# Shaping a nanobody against an archaeal DUF2110 protein

The target was an archaeal protein of the DUF2110 family, possibly a single domain of it. The modelled site combined a strand near its N-terminus with a helical stretch near its C-terminus.

Target sequence: MTSNQYVAIAWEGSREESLPLQAILRTEGYVFTVEENEDFISIEVQIENESIRQLRDDVDALLVHFSSLED

Starting nanobody (VHH, 124 residues): DVQLVESGGGLVQPGGSLRLSCAYSGSISGILFMDWYRQAPGKERELVAGIFVAGPESADSTNYADSVKGRFTISRDSAKNTVYLQMNSLKPEDTAVYYCNADKLSGLKMYHYWGQGTQVTVSS

Co-folded model of the target and the binder:
Amino acid sequence: MTSNQYVAIAWEGSREESLPLQAILRTEGYVFTVEENEDFISIEVQIENESIRQLRDDVDALLVHFSSLED
Amino acid sequence: DVQLVESGGGLVQPGGSLRLSCAYSGSISGILFMDWYRQAPGKERELVAGIFVAGPESADSTNYADSVKGRFTISRDSAKNTVYLQMNSLKPEDTAVYYCNADKLSGLKMYHYWGQGTQVTVSS
């Protein structure tokens, strides 16, 4: 029997910077929340999987998306 | 920024047991996964066992290479900042240098840290 494992990955930035990230998160089907603050946007992405190997792969995939936006 | 120190290796007869330890220190916040790898002479480094360490210990999830399932057990003691590999029913083909590895999320990047390795020799 396996329990799901979870990782929450936080991102903060400007509204302008957040728009392409939010689009990717929606398109790829990630579970995430968005908090708008006066000076910045906070996004929390939750990744869940029963398999530690798959969880690791999912985290790596998300971080590739983050890296592509920071270039 | 993360230091890993393996210990517990040695010479053991076939069928014997060893327990490896990997003590981690430094900037350890953000470590998500810790693994044991091994490398025999002339071979590529291979994954032996992995453990998810970012949650509570009661929720630890583990995985193993097929060649060690049922014989090796990975575990951790977060109070001691240590991951263990219990190796039972050792065989000559388990002879290798065993490396501890930690995957740390810092900022938006995953960083990989390696220990220096500890030798395990299984020989009659």

All structures and outcomes here were computed, with predicted interfaces standing in for binding experiments. Numbering is sequential along each chain, not by an antibody scheme. Each variant carried swaps in the binder's recognition loops (CDR1 to CDR3) and was compared with the baseline, the best design so far, which changed only when a variant beat it. The first baseline, the starting nanobody, could not be placed reliably on the target.

## 1. Binder Phe52 and Ala59

In CDR2, phenylalanine 52 went to isoleucine and alanine 59 to proline. Neither had assignable contacts. Predicted affinity was similar to the baseline's. The binder still lacked a reliable placement, so contacts explained nothing, and neither swap was kept.

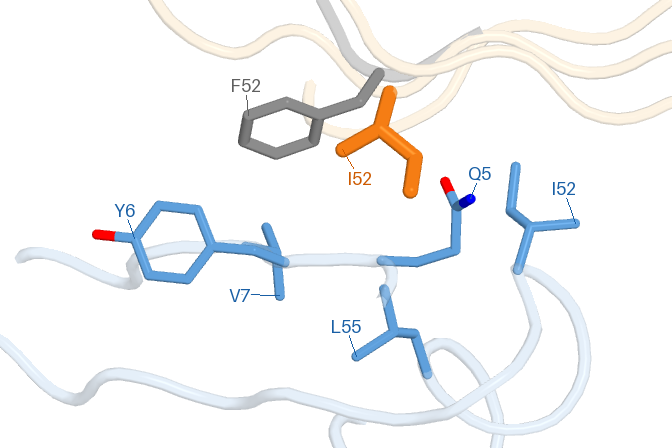
Phenylalanine 52 to isoleucine near target Val7, Ile52 and Leu55, with the old binder laid onto the new pose (old side chain gray, new orange, target blue). In every panel, a dashed line is a polar contact in that particular model; the discussion ignores those that don't recur across predictions.

## 2. Binder Leu108

Leucine 108 to asparagine put a polar amide in CDR3, where the leucine's partners were unknown. The prediction was reduced binding. Neither design had a dependable pose from which to read a cause.

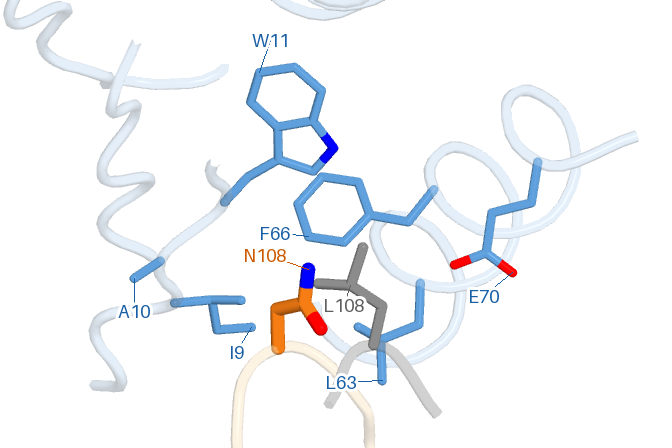
Leucine 108 to asparagine, with target Trp11, Leu63 and Phe66.

## 3. Binder Leu105 and Leu108

Leucine 105 to tyrosine was combined with leucine 108 to asparagine, both at CDR3 positions without established contacts. This variant was predicted to engage the target far more strongly, and it became the baseline.

A defined pose emerged. Binder Tyr105 packed against target Ile9, Ala10 and Leu63 and hydrogen-bonded to the Ala10 backbone. Binder Asn108 lay against target Trp11 and hydrogen-bonded to the Glu12 backbone. Since the asparagine alone had hurt, the tyrosine appeared decisive, probably because its ring could span strand and helix.

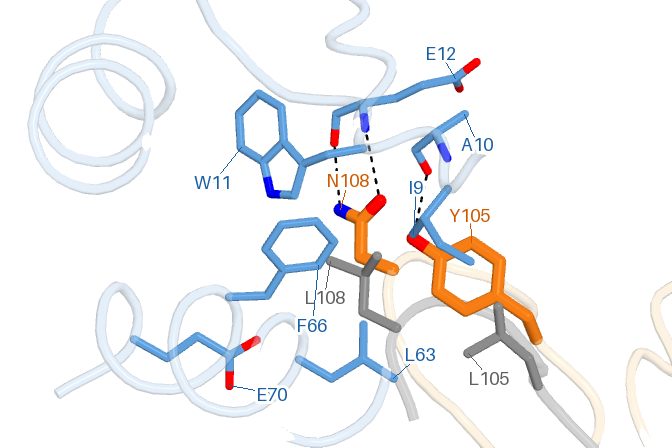
Leucine 105 to tyrosine and leucine 108 to asparagine, with target Ile9 through Glu12 and Leu63.

## 4. Binder Asp103

Aspartate 103 to arginine reversed a CDR3 charge that had formed a salt bridge with target Arg56. The swap produced a large loss in predicted binding. The new arginine paired with target Asp60, and binder Leu32 gained packing on target Val7, but a positive charge now sat beside Arg56. Trading attraction for repulsion probably outweighed those gains.

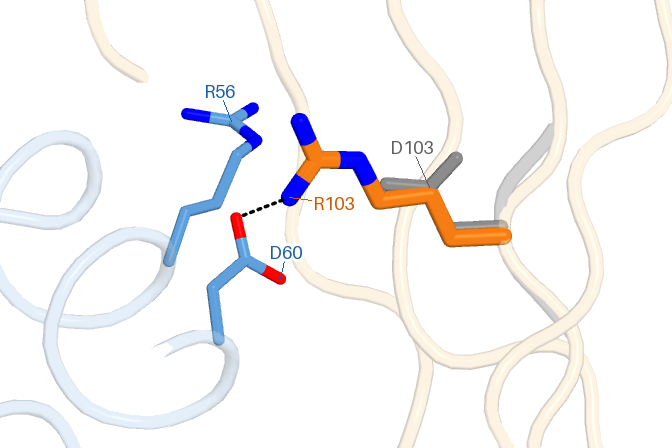
Aspartate 103 to arginine, with target Arg56 and Asp60.

## 5. Binder Asp35 and Met110

Aspartate 35 to glutamate lengthened CDR1's salt-bridge partner for target Arg56, while methionine 110 to glycine removed a CDR3 side chain resting on target Leu63. The pair appeared to impair modelled binding severely, leaving no credible pose. A misplaced charge, lost hydrophobic packing or both could have been responsible.

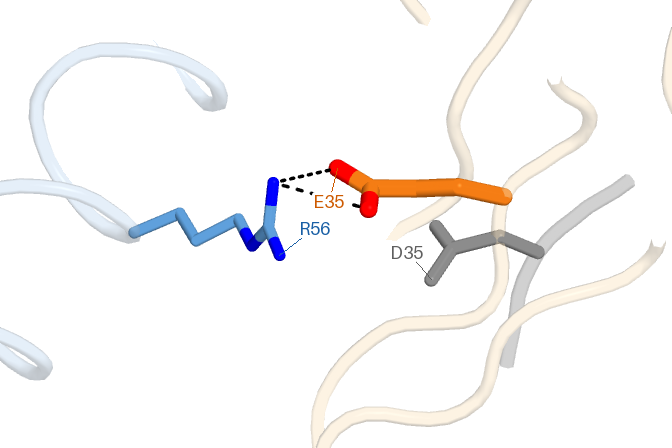
Aspartate 35 to glutamate, with target Arg56.

## 6. Binder Asp35 and Tyr105

Aspartate 35 to glutamate was next paired with tyrosine 105 to histidine. The aspartate had bridged to target Arg56, and the tyrosine had touched target Ile9, Ala10 and Leu63. Predicted affinity was far lower, and the placement became uncertain. Histidine's smaller, more polar ring may have suited that hydrophobic patch poorly, but the glutamate could equally have been at fault.

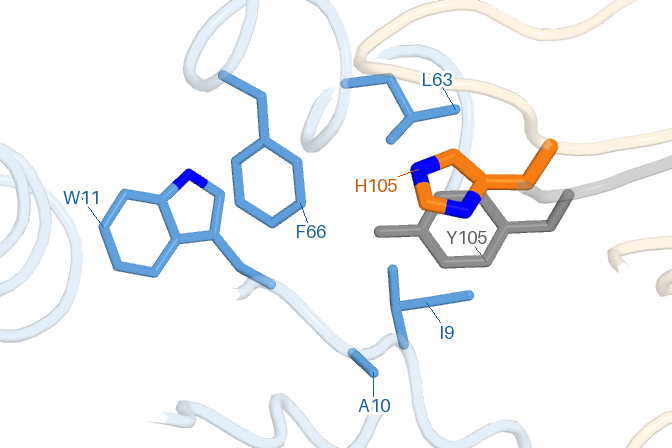
Tyrosine 105 to histidine, with target Ile9, Ala10 and Leu63.

## 7. Binder Asn108

Asparagine 108 to glycine altered the residue that met target Trp11 and the Glu12 backbone. The prediction was sharply reduced binding, without a settled pose. This single swap showed that the asparagine mattered once Tyr105 was present. Glycine probably gave up its contacts and loosened the loop.

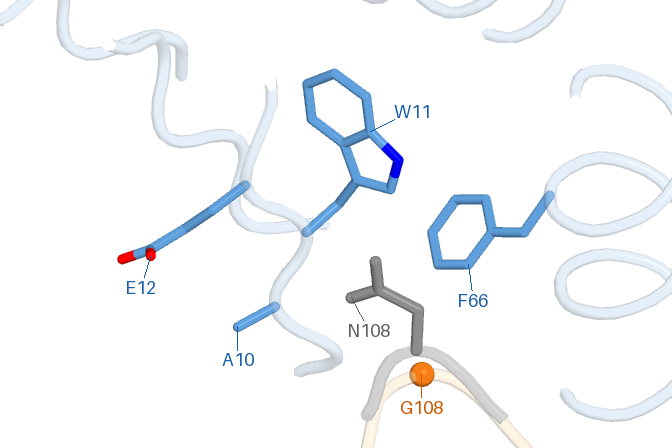
Asparagine 108 to glycine, with target Trp11 and Glu12.

## 8. Binder Leu32

Leucine 32 to valine shortened a CDR1 side chain that only grazed target Val7 and Ile9. The variant was predicted to engage the target far less strongly and could not be reliably placed. Such light contacts did not explain so large an effect, though valine's branching near the backbone may have disturbed the loop.

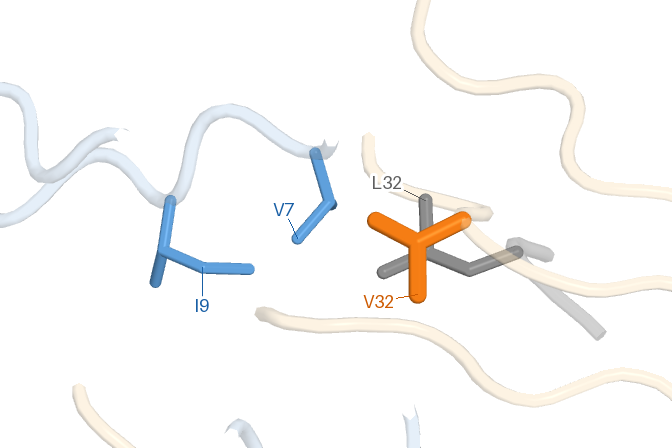
Leucine 32 to valine, with target Val7 and Ile9.

## 9. Binder Pro56 and Tyr105

Proline 56 went to serine in CDR2, and tyrosine 105 back to leucine. The proline had no consistent partner, whereas the tyrosine had contacted target Ile9, Ala10 and Leu63. Together the swaps produced a large loss in computed binding, and the defined pose disappeared. Losing the aromatic ring was the likelier cause, given variant 3, although the serine was never tested alone.

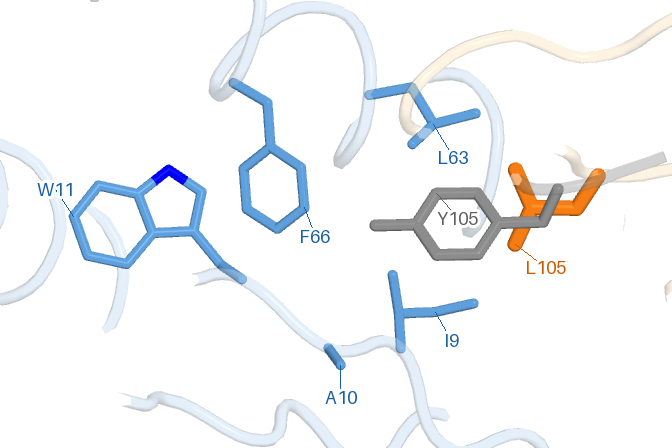
Tyrosine 105 to leucine, with target Ile9, Ala10 and Leu63.

## 10. Binder Phe52 and Tyr105

Phenylalanine 52 to leucine replaced a ring touching target Tyr6, Val7, Ile52 and Leu55. Tyrosine 105 to phenylalanine removed the hydroxyl from the residue bonded to target Ala10. The pair appeared to have little effect on predicted binding and was not kept.

Binder Leu52 retained target Ile52 and Leu55, while Phe105 lost the hydrogen bond but packed against target Ile9, Leu63 and Phe66. Binder Leu32 also settled on target Val7, and the backbone of binder Asp60 bonded to target Gln5. The ring at 105 seemed more important than its hydroxyl, though opposing effects may have cancelled.

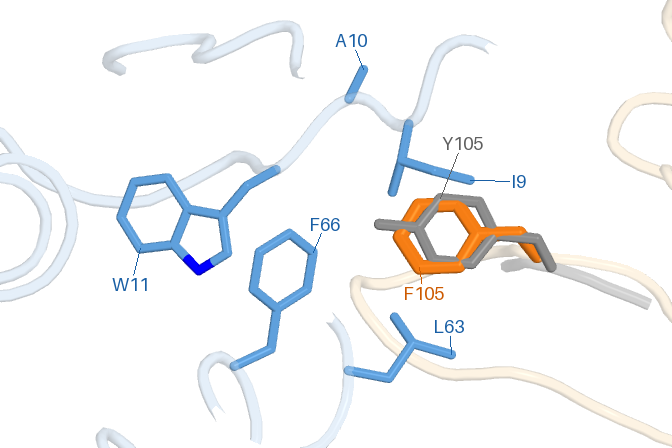
Tyrosine 105 to phenylalanine, with target Ile9, Leu63 and Phe66.

## 11. Binder Phe33 and Asn108

Phenylalanine 33, a CDR1 residue lying against target Ile52 and Arg56, went to proline. Asparagine 108, the partner of target Trp11 and Glu12, went to arginine. Predicted affinity was far lower, with no trustworthy pose. Proline may have cost packing and distorted CDR1, or arginine may have been too long for its place.

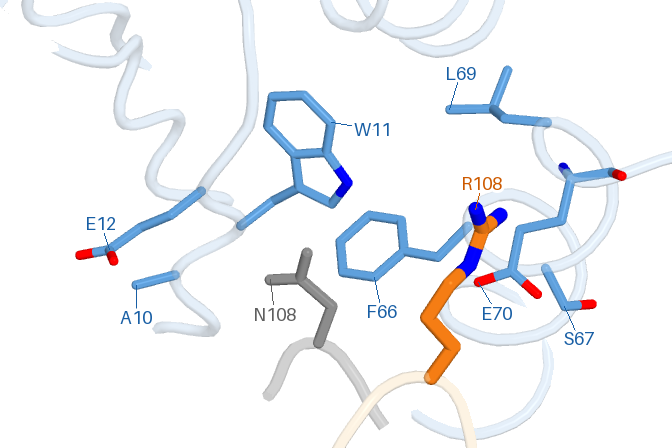
Asparagine 108 to arginine, laid onto the earlier pose, with target Trp11, Glu12, Phe66 and Glu70.

## 12. Binder Asp35

Aspartate 35 to glycine removed a carboxylate paired with target Arg56. The prediction was reduced binding. The glycine made no lasting contact, and binder Phe52 lost its packing on target Tyr6. The salt bridge therefore seemed useful, although a pose survived without it.

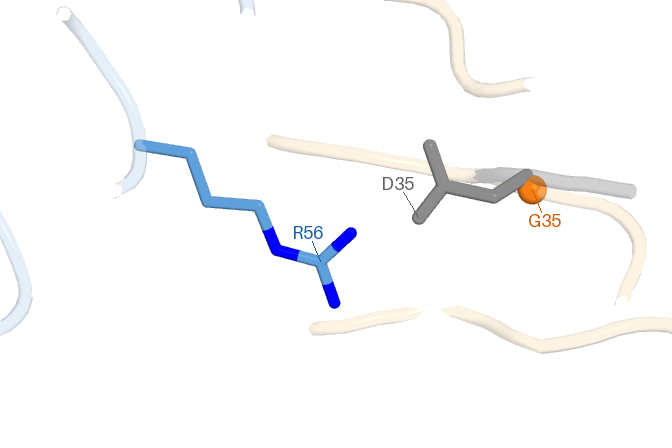
Aspartate 35 to glycine, with target Arg56.

## 13. Binder Phe52 and Gly55

Phenylalanine 52 to leucine returned, now with glycine 55 to glutamine. The ring had touched target Tyr6, Val7, Ile52 and Leu55, and the glycine had no regular partner. The variant was predicted to engage the target more strongly, and both swaps entered the baseline.

Binder Leu52 packed only against target Ile52, and Gln55 found no stable contact. The contacts thus did not explain the gain, and neither swap could be credited alone.

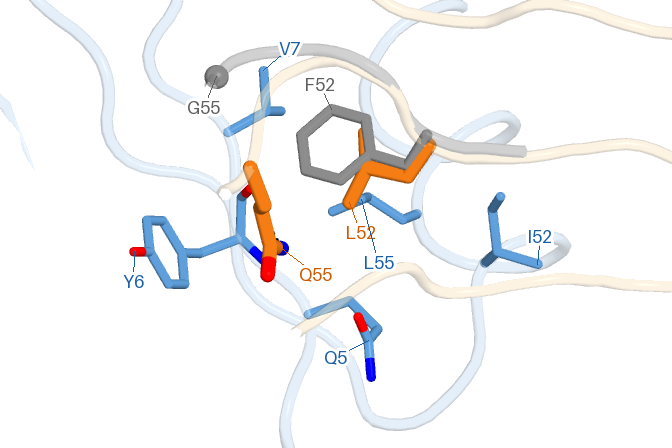
Phenylalanine 52 to leucine and glycine 55 to glutamine, with target Tyr6, Val7, Ile52 and Leu55.

## 14. Binder Met110

Methionine 110 to histidine changed the side chain resting on target Leu63. It produced a large loss in predicted binding and left the pose unresolved. A flexible, nonpolar methionine can mould itself against leucine, which a rigid, polar ring probably could not do here.

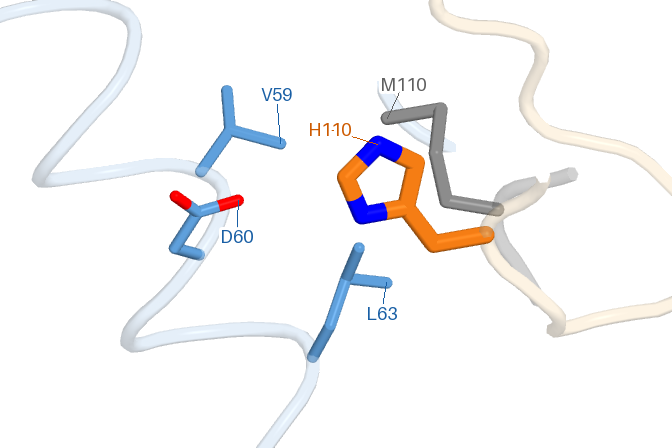
Methionine 110 to histidine, with target Val59, Asp60 and Leu63.

## 15. Binder Phe33

Phenylalanine 33 to tyrosine added a hydroxyl to the ring beside target Ile52 and Arg56. It appeared to improve modelled binding and was carried forward. Binder Tyr33 kept only the Arg56 packing. A ring with a polar edge may have suited that charged neighbourhood better, although no new hydrogen bond to the target was seen.

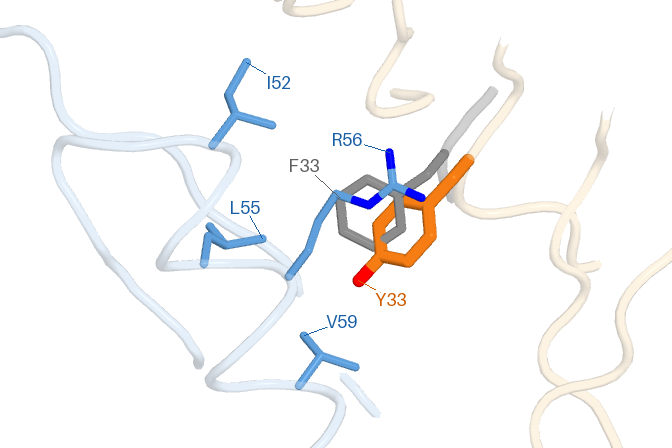
Phenylalanine 33 to tyrosine, with target Ile52 and Arg56.

## 16. Binder Pro56

Proline 56 to glycine exchanged a rigid CDR2 residue, with no persistent target contact, for a flexible one. Predicted affinity was higher, and the variant became the baseline.

The glycine had no regular partner either, but neighbouring binder Gln55 now packed against target Val7 and Ala8 and hydrogen-bonded to the Ala8 backbone. Binder Ser61 lost its packing on target Ile52. The added backbone freedom probably let the glutamine reach the strand.

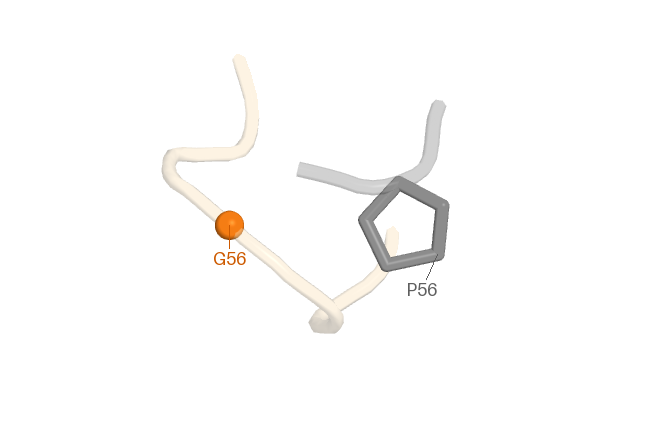
Proline 56 to glycine, with the old binder laid onto the new pose and no target residue near enough to draw.

## 17. Binder Tyr33

Tyrosine 33 to glutamine replaced the ring lying against target Arg56 with a flexible amide. The prediction was greatly reduced binding, with no convincing placement. Polarity alone seemed insufficient, suggesting that the arginine was best met by a flat aromatic face.

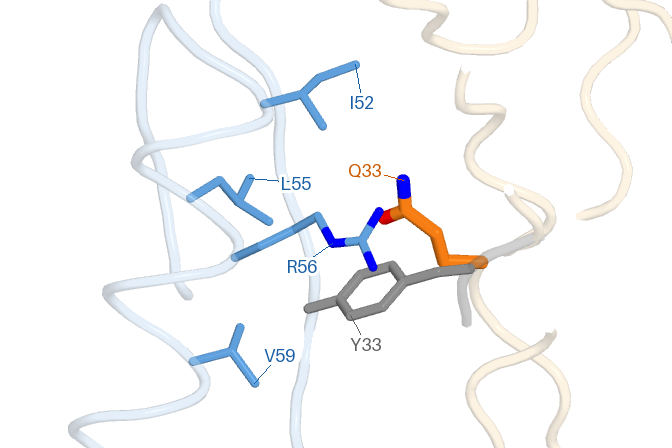
Tyrosine 33 to glutamine, laid onto the earlier pose, with target Ile52 and Arg56.

## 18. Binder Tyr33 and Tyr105

Tyrosine 33 went to lysine and tyrosine 105 to leucine. The former had touched target Arg56, the latter target Ile9, Ala10 and Leu63. The variant was predicted to engage the target far less strongly and lost its defined pose. Both rings were gone, and lysine may have repelled Arg56, but these effects could not be separated.

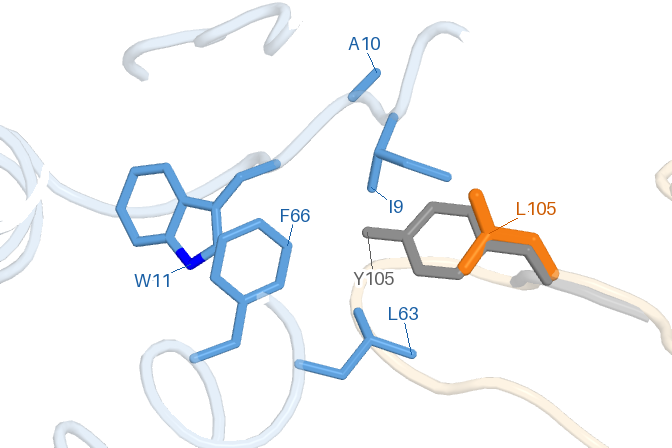
Tyrosine 105 to leucine, laid onto the earlier pose, with target Ile9, Ala10 and Leu63.

## 19. Binder Leu32 and Asp103

Leucine 32 to tyrosine enlarged a residue by then packed against target Val7, and aspartate 103 to asparagine neutralized a partner of target Arg56. The swaps produced a large loss in computed binding, leaving no reliable pose. Crowding at the strand and loss of the salt bridge were both plausible causes.

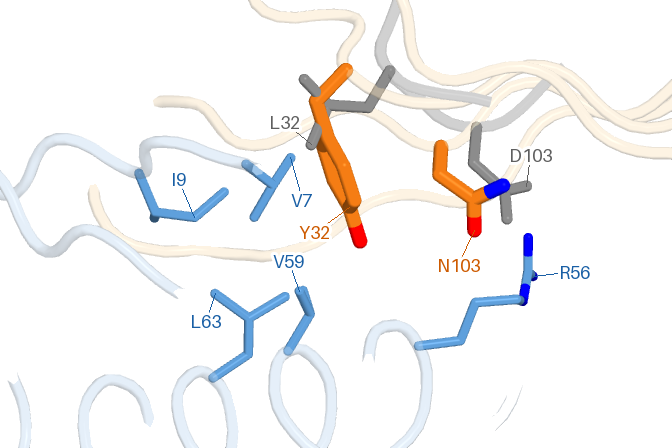
Leucine 32 to tyrosine and aspartate 103 to asparagine, with target Val7, Ile9 and Arg56.

## The final design and what the target favored

The best design was variant 16, which had a confidently modelled interface and was predicted to bind far better than the start. It carried the new residues Tyr33, Leu52, Gln55, Gly56, Tyr105 and Asn108.

Final sequence: DVQLVESGGGLVQPGGSLRLSCAYSGSISGILYMDWYRQAPGKERELVAGILVAQGESADSTNYADSVKGRFTISRDSAKNTVYLQMNSLKPEDTAVYYCNADKYSGNKMYHYWGQGTQVTVSS

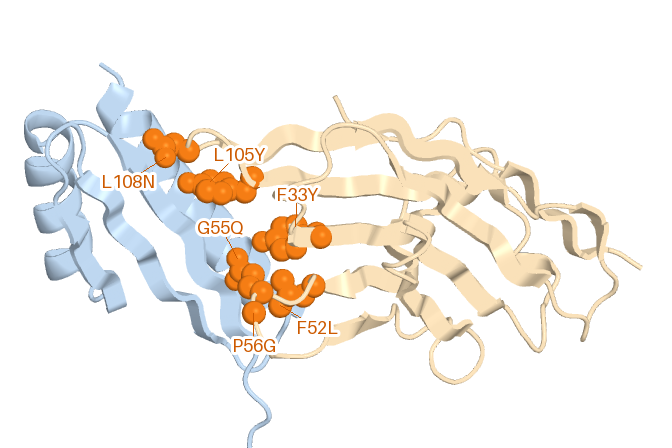
The final complex, with the target pale blue, the binder pale orange and side chains that differ from the start as orange spheres.

On the helix, the predictions favored surrounding target Arg56 with short acids at binder positions 35 and 103 and an aromatic ring at 33, preferably tyrosine. They also favored flexible, nonpolar binder Met110 against target Leu63.

Along the strand, they favored a largely hydrophobic aromatic ring at binder 105, linking target Ile9 to Leu63, and leucine at 32 against target Val7. The binder's amide residues Asn108 and Gln55 bonded to the target backbone, the latter apparently helped by Gly56. Binder Leu52 ended against target Leu55. Other contacts went untested: binder Ser61 with target Gln5, binder Asn63 with target Ile52, and a salt bridge from binder Lys109 to target Glu70.

The predictions disfavored positive charge near target Arg56, nonaromatic residues at binder 33 or 105, glycine at 35 or 108, valine at 32 and histidine at 110. Glutamate at 35 was also suspect, though it was only tried alongside other swaps.